Interviewer: A proline in a target loop sits where two of the binder's helices meet the surface. The target is an ABC-F family ATP-binding cassette domain-containing protein from Ligilactobacillus, and the design is a 68-residue minibinder.

Target sequence: MNFEVKAGEIVVLKGNNGSGKTSLFQALLKSSKATVSGELSLNTQNISVVRQDFSADRGTLKEFAQKRELDYTLLLTLLKKLGFERHTFDVLLENMSLGQQKKVQLAASLATPAELYLWDEPLNYLDTYNQDQLLTLLQKTKPALLVIEHDQNFIDQIADTVVKLDQKL

Starting design: MFKLKFPYPPGFDDKKDGKLLAIYIGIAKIVEYLLEDDEDFKKLSEEEKKKKIQEKAKKIFNEWLKKQ

How is each mutant judged?

Designer: Structures and effects on binding are computed by a model, with nothing measured. At the start, binder I23, I27 and W64 gather around that proline, target P113, while binder Y33 and L34 rest against the target's helices.

Interviewer: What does G26L do to the binder?

Designer: It ranks about the same, so the starting design stays. The glycine has no lasting contact, while leucine reaches target Y117, T141 and P143. Covering that extra surface brings no predicted gain.

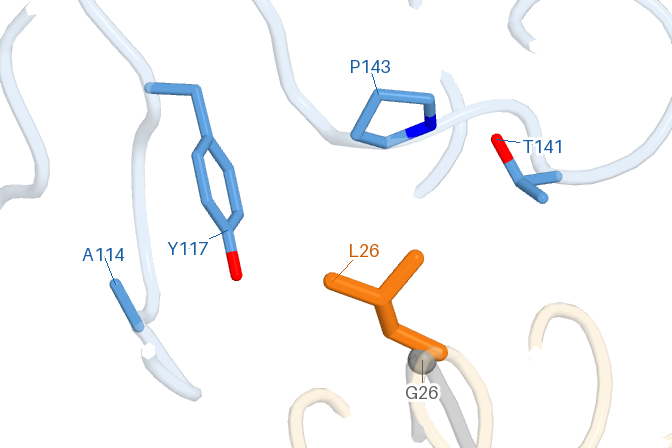
G26L, with the old residue in gray, the new one in orange, and target A114, Y117, T141 and P143 in blue. These views use one predicted model apiece and draw its polar contacts as dashes; the text goes by what most predictions agree on, which may be fewer bonds.

Interviewer: And Y33Q, L34T, D37L and W64Q together?

Designer: That mutant ranks far lower than the start, and has no reliable placement. Originally, binder Y33 lies against target K81, L137, K140 and T141, and binder L34 against target T77, L78 and K81. Both become smaller and more polar, as does binder W64, while D37L removes the charge paired with target K81. Any of these could contribute.

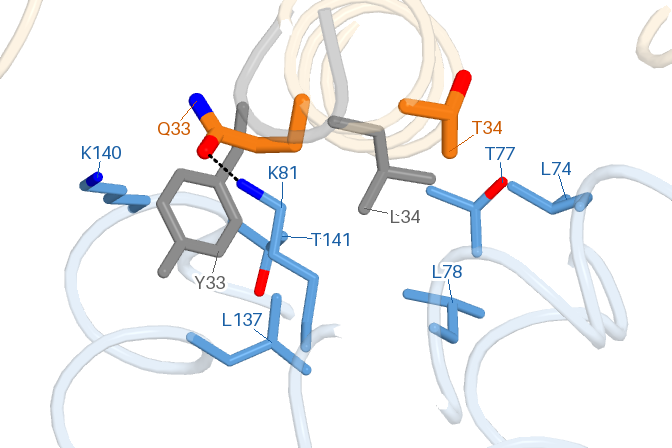
Y33Q and L34T near target T77, L78, K81, L137 and T141.

Interviewer: How about M1G, G26M, K42Q and K67R?

Designer: It ranks lower. The new methionine meets target Y117 and P143, the arginine keeps the lysine's contact with target E69, and binder positions 1 and 42 have no steady partner either way. The contacts don't explain the drop.

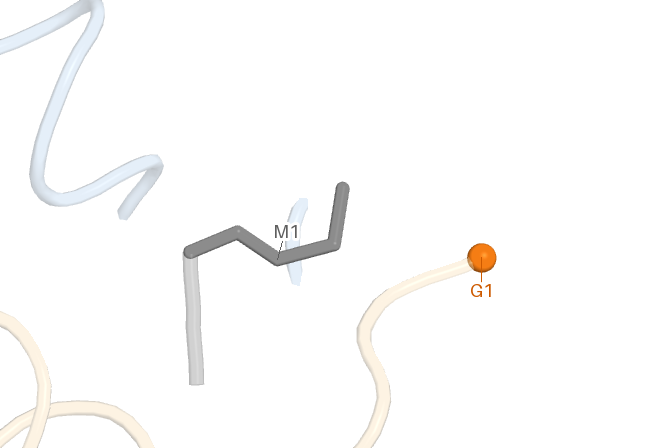
M1G, with the old binder overlaid on the new pose and no target residue near enough to draw.

Interviewer: What comes of K19Y, D37N, I60D and K67E?

Designer: A far lower rank, with no trustworthy pose. In the start, binder K19 hydrogen-bonds to the backbone of target N43, and binder I60 touches target L74. The mutations put acids by that leucine and by target E69, and neutralize the partner of target K81, so mismatched chemistry is a plausible cause.

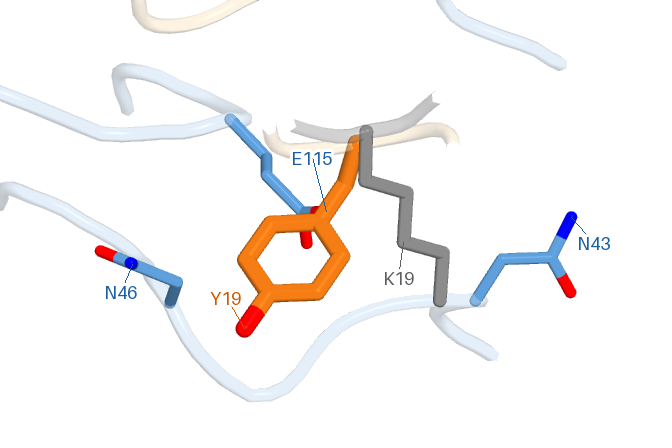
K19Y overlaid on the earlier pose, with target N43, N46 and E115.

Interviewer: And K5R, F12V, I27L and K67R?

Designer: This mutant ranks higher and becomes the best design so far, carrying all four forward. Binder R67 adds a salt bridge to target E69. Binder R5 now grazes target E4, V5 and N43, binder L27 only brushes target L74 and P113, and position 12 still has no steady contact. Elsewhere, binder I60 gains target D71, binder K29 leaves target T141, and binder W64 loses its hydrogen bond to the proline's backbone. The salt bridge may help, but K67R also appears in a mutant that ranks lower, and no mutation is isolated here.

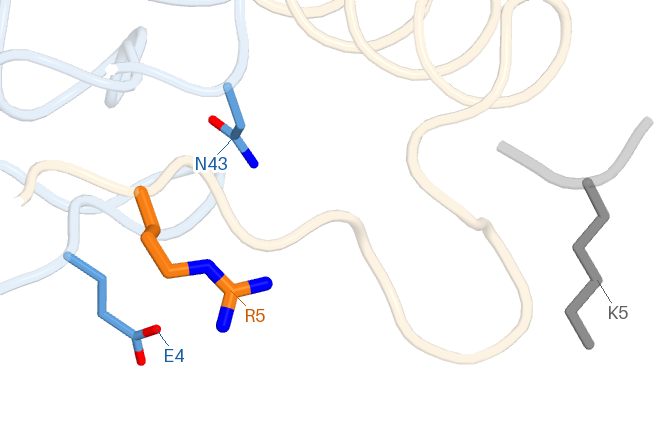
K5R near target E4 and N43, with the old binder overlaid on the new pose.

Interviewer: What if R5K puts the lysine back?

Designer: The rank hardly moves, and R5 stays. Lysine also skims target E4 and V5, which suggests the earlier gain doesn't depend on arginine here.

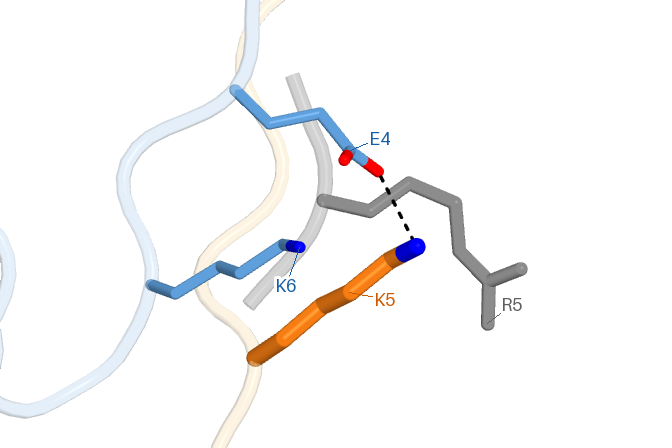
R5K near target E4 and K6, with the old binder overlaid on the new pose.

Interviewer: How do F2G, L4M, I23A and L34N fare?

Designer: They rank lower than the best design so far, and the binder shifts. Its strand residues F2 and L4 cover a nonpolar patch including target F3, V5 and L42, but neither replacement holds a contact. Alanine loses target N46, and asparagine loses target K81. Reduced hydrophobic burial is a likely reason.

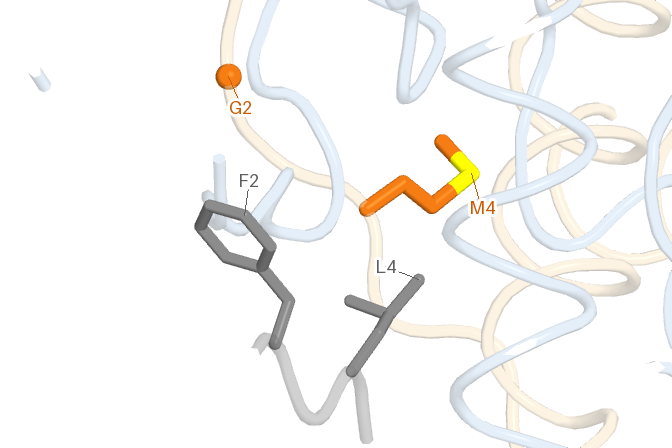
L4M and F2G, with the old binder overlaid on the new pose and no target residue near enough to draw.

Interviewer: What about P7Y?

Designer: It ranks about level and isn't kept. The loop proline touches target K6. Tyrosine adds target E4 and backbone hydrogen bonds with target V5 and A7, perhaps helped by the amide hydrogen that proline lacks, yet predicted binding doesn't improve.

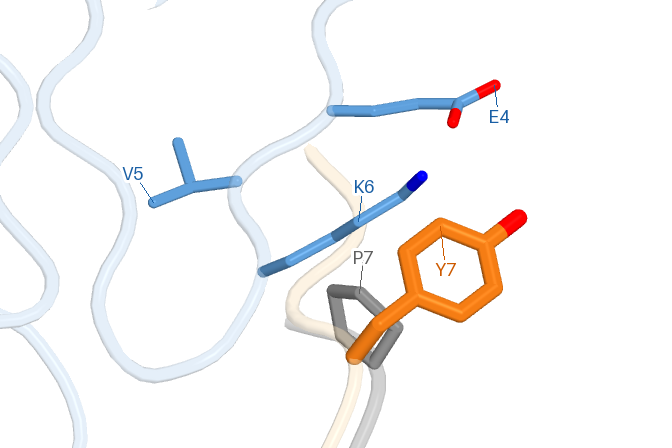
P7Y beside target E4, V5 and K6.

Interviewer: And R5K, P7K, Y8I and K15E?

Designer: The rank is again about unchanged, so none carries forward. Binder K5 and K7 pair with the target's backbone, and K7 forms a salt bridge with target E4. Y8I gives up a hydrogen bond to target E115, while binder E15 just reaches target N43. Gains and losses may cancel.

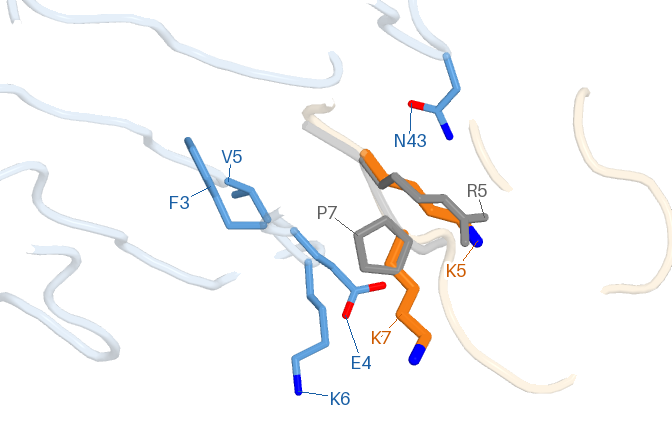
R5K and P7K with target F3, E4, V5, K6 and N43.

Interviewer: Where do F2R, I23L, Y33N and D37E land?

Designer: Far lower, without a dependable pose. F2R puts a charge where phenylalanine meets target M1, F3 and L24, and Y33N removes the ring lying on target L137 and T141. Those look harsher than the two conservative mutations, though their effects can't be separated.

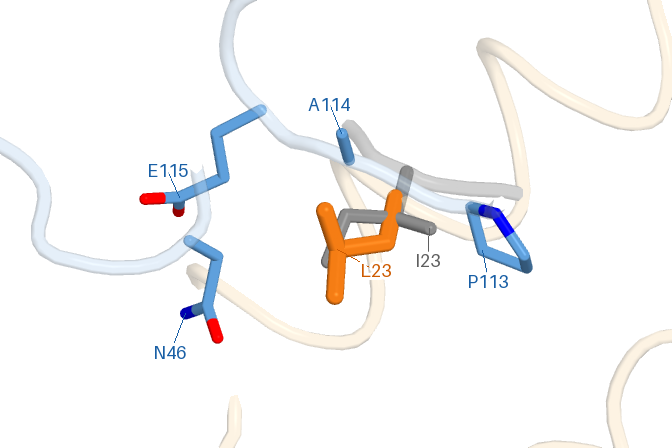
I23L with target N46, P113, A114 and E115.

Interviewer: What does W64I do alone?

Designer: It ranks far lower. The tryptophan, on the binder's third helix, rests on target P113, and with isoleucine no convincing complex is predicted. Aromatic rings stack well on proline, and a small branched side chain probably can't replace that broad face.

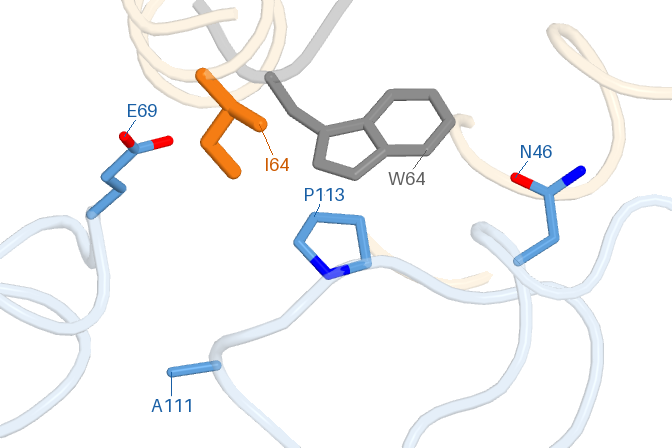
W64I with target N46, E69, A111 and P113.

Interviewer: And V31Y?

Designer: That ranks higher and joins the best design so far. Valine, on the first helix, makes no steady contact, whereas tyrosine reaches target L74, plausibly covering more of that nonpolar side chain. Binder L27 also settles onto target P113 and binder K59 forms a salt bridge with target D71, though binder I30 loses target L110.

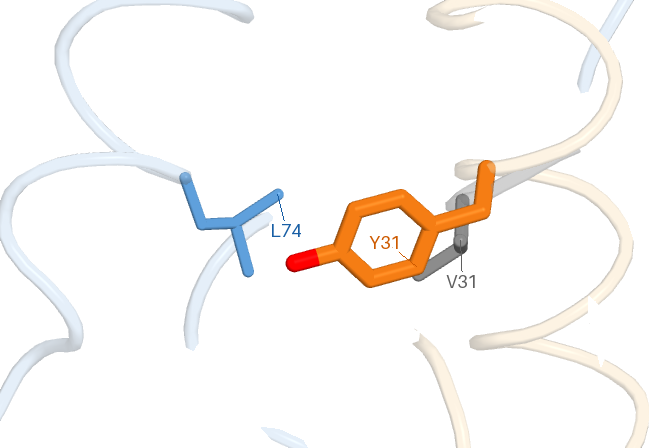
V31Y beside target L74.

Interviewer: What happens with F2M, Y31H, E36Q and R67L?

Designer: The mutant ranks lower. Binder F2 sits among target F3, V5, L28, L40, L42 and L146, and of these methionine keeps only F3 and L40. Histidine still meets target L74, E36Q drops a faint contact with target K140, and R67L loses the salt bridge and hydrogen bond to target E69. The losses at binder positions 2 and 67 are reasonable suspects.

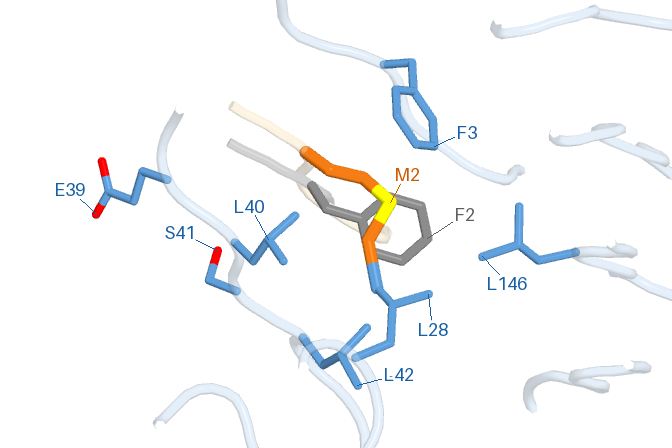
F2M among target F3, L28, L40, L42 and L146.

Interviewer: How about K19Y, L27N, Y31F and L34V?

Designer: Together they rank far lower, and the pose is uncertain. L27N puts a polar group by target P113, K19Y removes the lysine that bonds to target N43, and L34V shortens the side chain facing target L78. Y31F keeps a ring for target L74. No single cause can be assigned.

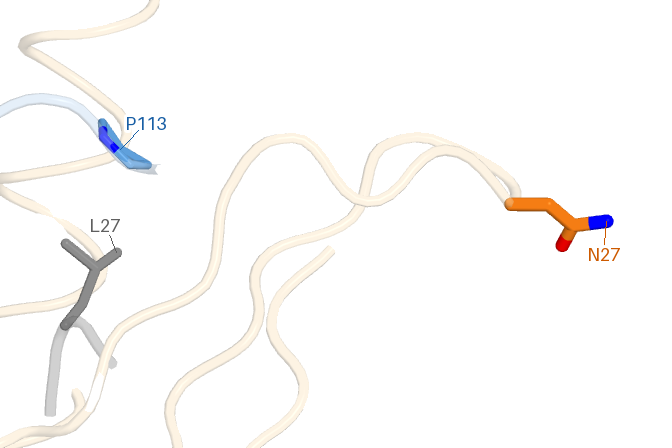
L27N overlaid on the earlier pose, with target P113.

Interviewer: And L4M, F6L, I23L and R67Q?

Designer: This one ranks lower. The binder's strand appears to slide: its L6 takes over target V5, T44, E115 and L116 from position 4, while its M4 moves toward target F3 and L42. Binder M1 loses hydrogen bonds to target N2 and F3, I23L loses target N46, and glutamine touches target E69 without a salt bridge. The altered pairing or the lost charge could matter.

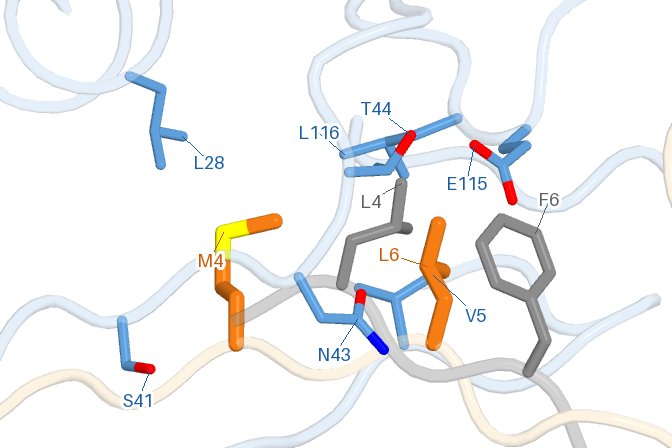
L4M and F6L near target V5, L28, T44 and L116, with the old binder overlaid on the new pose.

Interviewer: What of F2L, K3N, K15E and L65K?

Designer: They rank about even with the best design so far and aren't adopted. Leucine retains target F3 and L40, and asparagine still pairs with the target's backbone while adding hydrogen bonds to target N2 and S41. Binder E15 grazes target N43, and position 65 has no steady partner. The strand seems to tolerate some rearrangement.

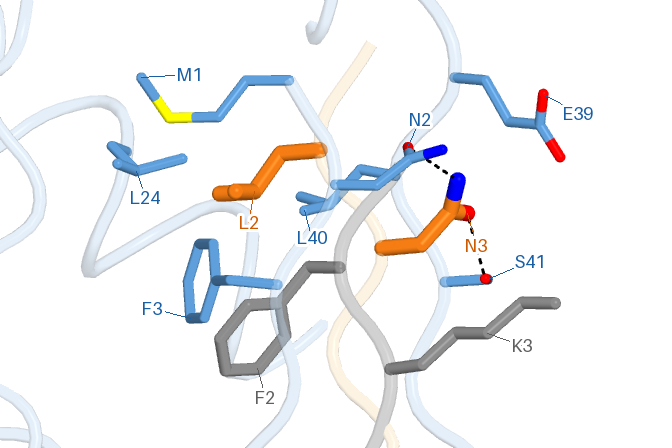
F2L and K3N near target N2, F3, L40 and S41, with the old binder overlaid on the new pose.

Interviewer: And L34K?

Designer: It ranks far lower. Leucine nestles against target T77, L78 and K81, but lysine lies along target T73, L74 and T77, and the pose moves, changing contacts as far away as the binder's strand. A positive charge probably suits neither the nonpolar target L78 nor the positive target K81.

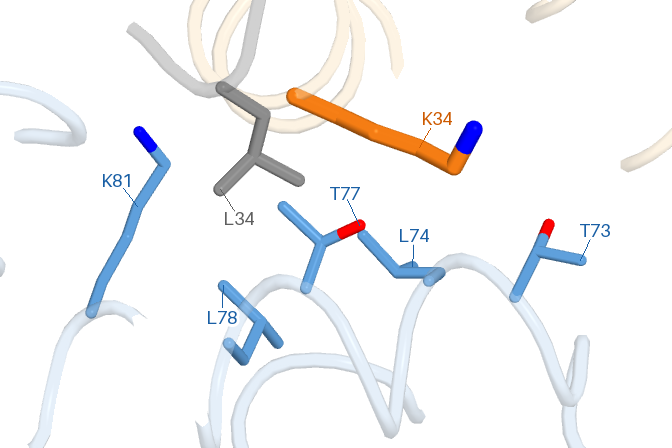
L34K with target T73, L74, T77, L78 and K81.

Interviewer: Which design is best overall?

Designer: The one carrying K5R, F12V, I27L, V31Y and K67R. It ranks higher than the start, and its interface is predicted with confidence.

Final design: MFKLRFPYPPGVDDKKDGKLLAIYIGLAKIYEYLLEDDEDFKKLSEEEKKKKIQEKAKKIFNEWLKRQ

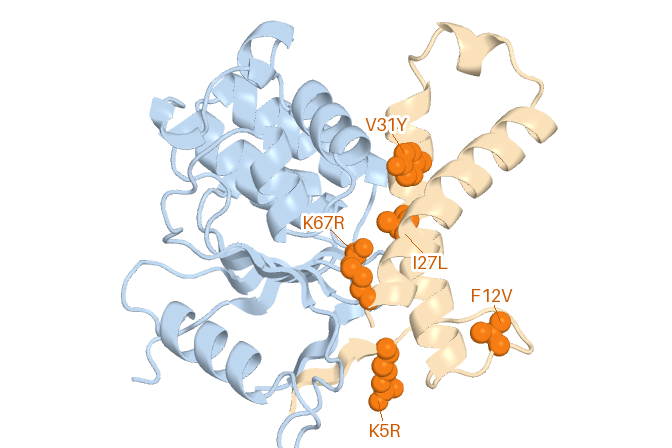
The whole final complex, with the target in pale blue, the binder in pale orange and side chains that differ from the start as orange spheres.

Interviewer: So what does this target want from a binder?

Designer: The clearest predicted preferences come from single mutations: tryptophan at binder position 64 against target P113, leucine at 34 against target T77, L78 and K81, and tyrosine at 31 reaching target L74.

Less directly, the predictions favor a binder strand paired with target F3 and V5, with nonpolar side chains at positions 2 and 4. They also favor keeping binder I23 and L27 around the proline, binder Y33 on target L137 and T141, and binder I60 on target L74. Around these, binder R67, K59 and D37 complement the charges of target E69, D71 and K81 respectively, and binder K19 bonds to target N43.

They disfavor trading the tryptophan for isoleucine, putting lysine at 34, and combinations that make the nonpolar contacts polar. Extra contacts at binder positions 7 and 26 bring no predicted benefit.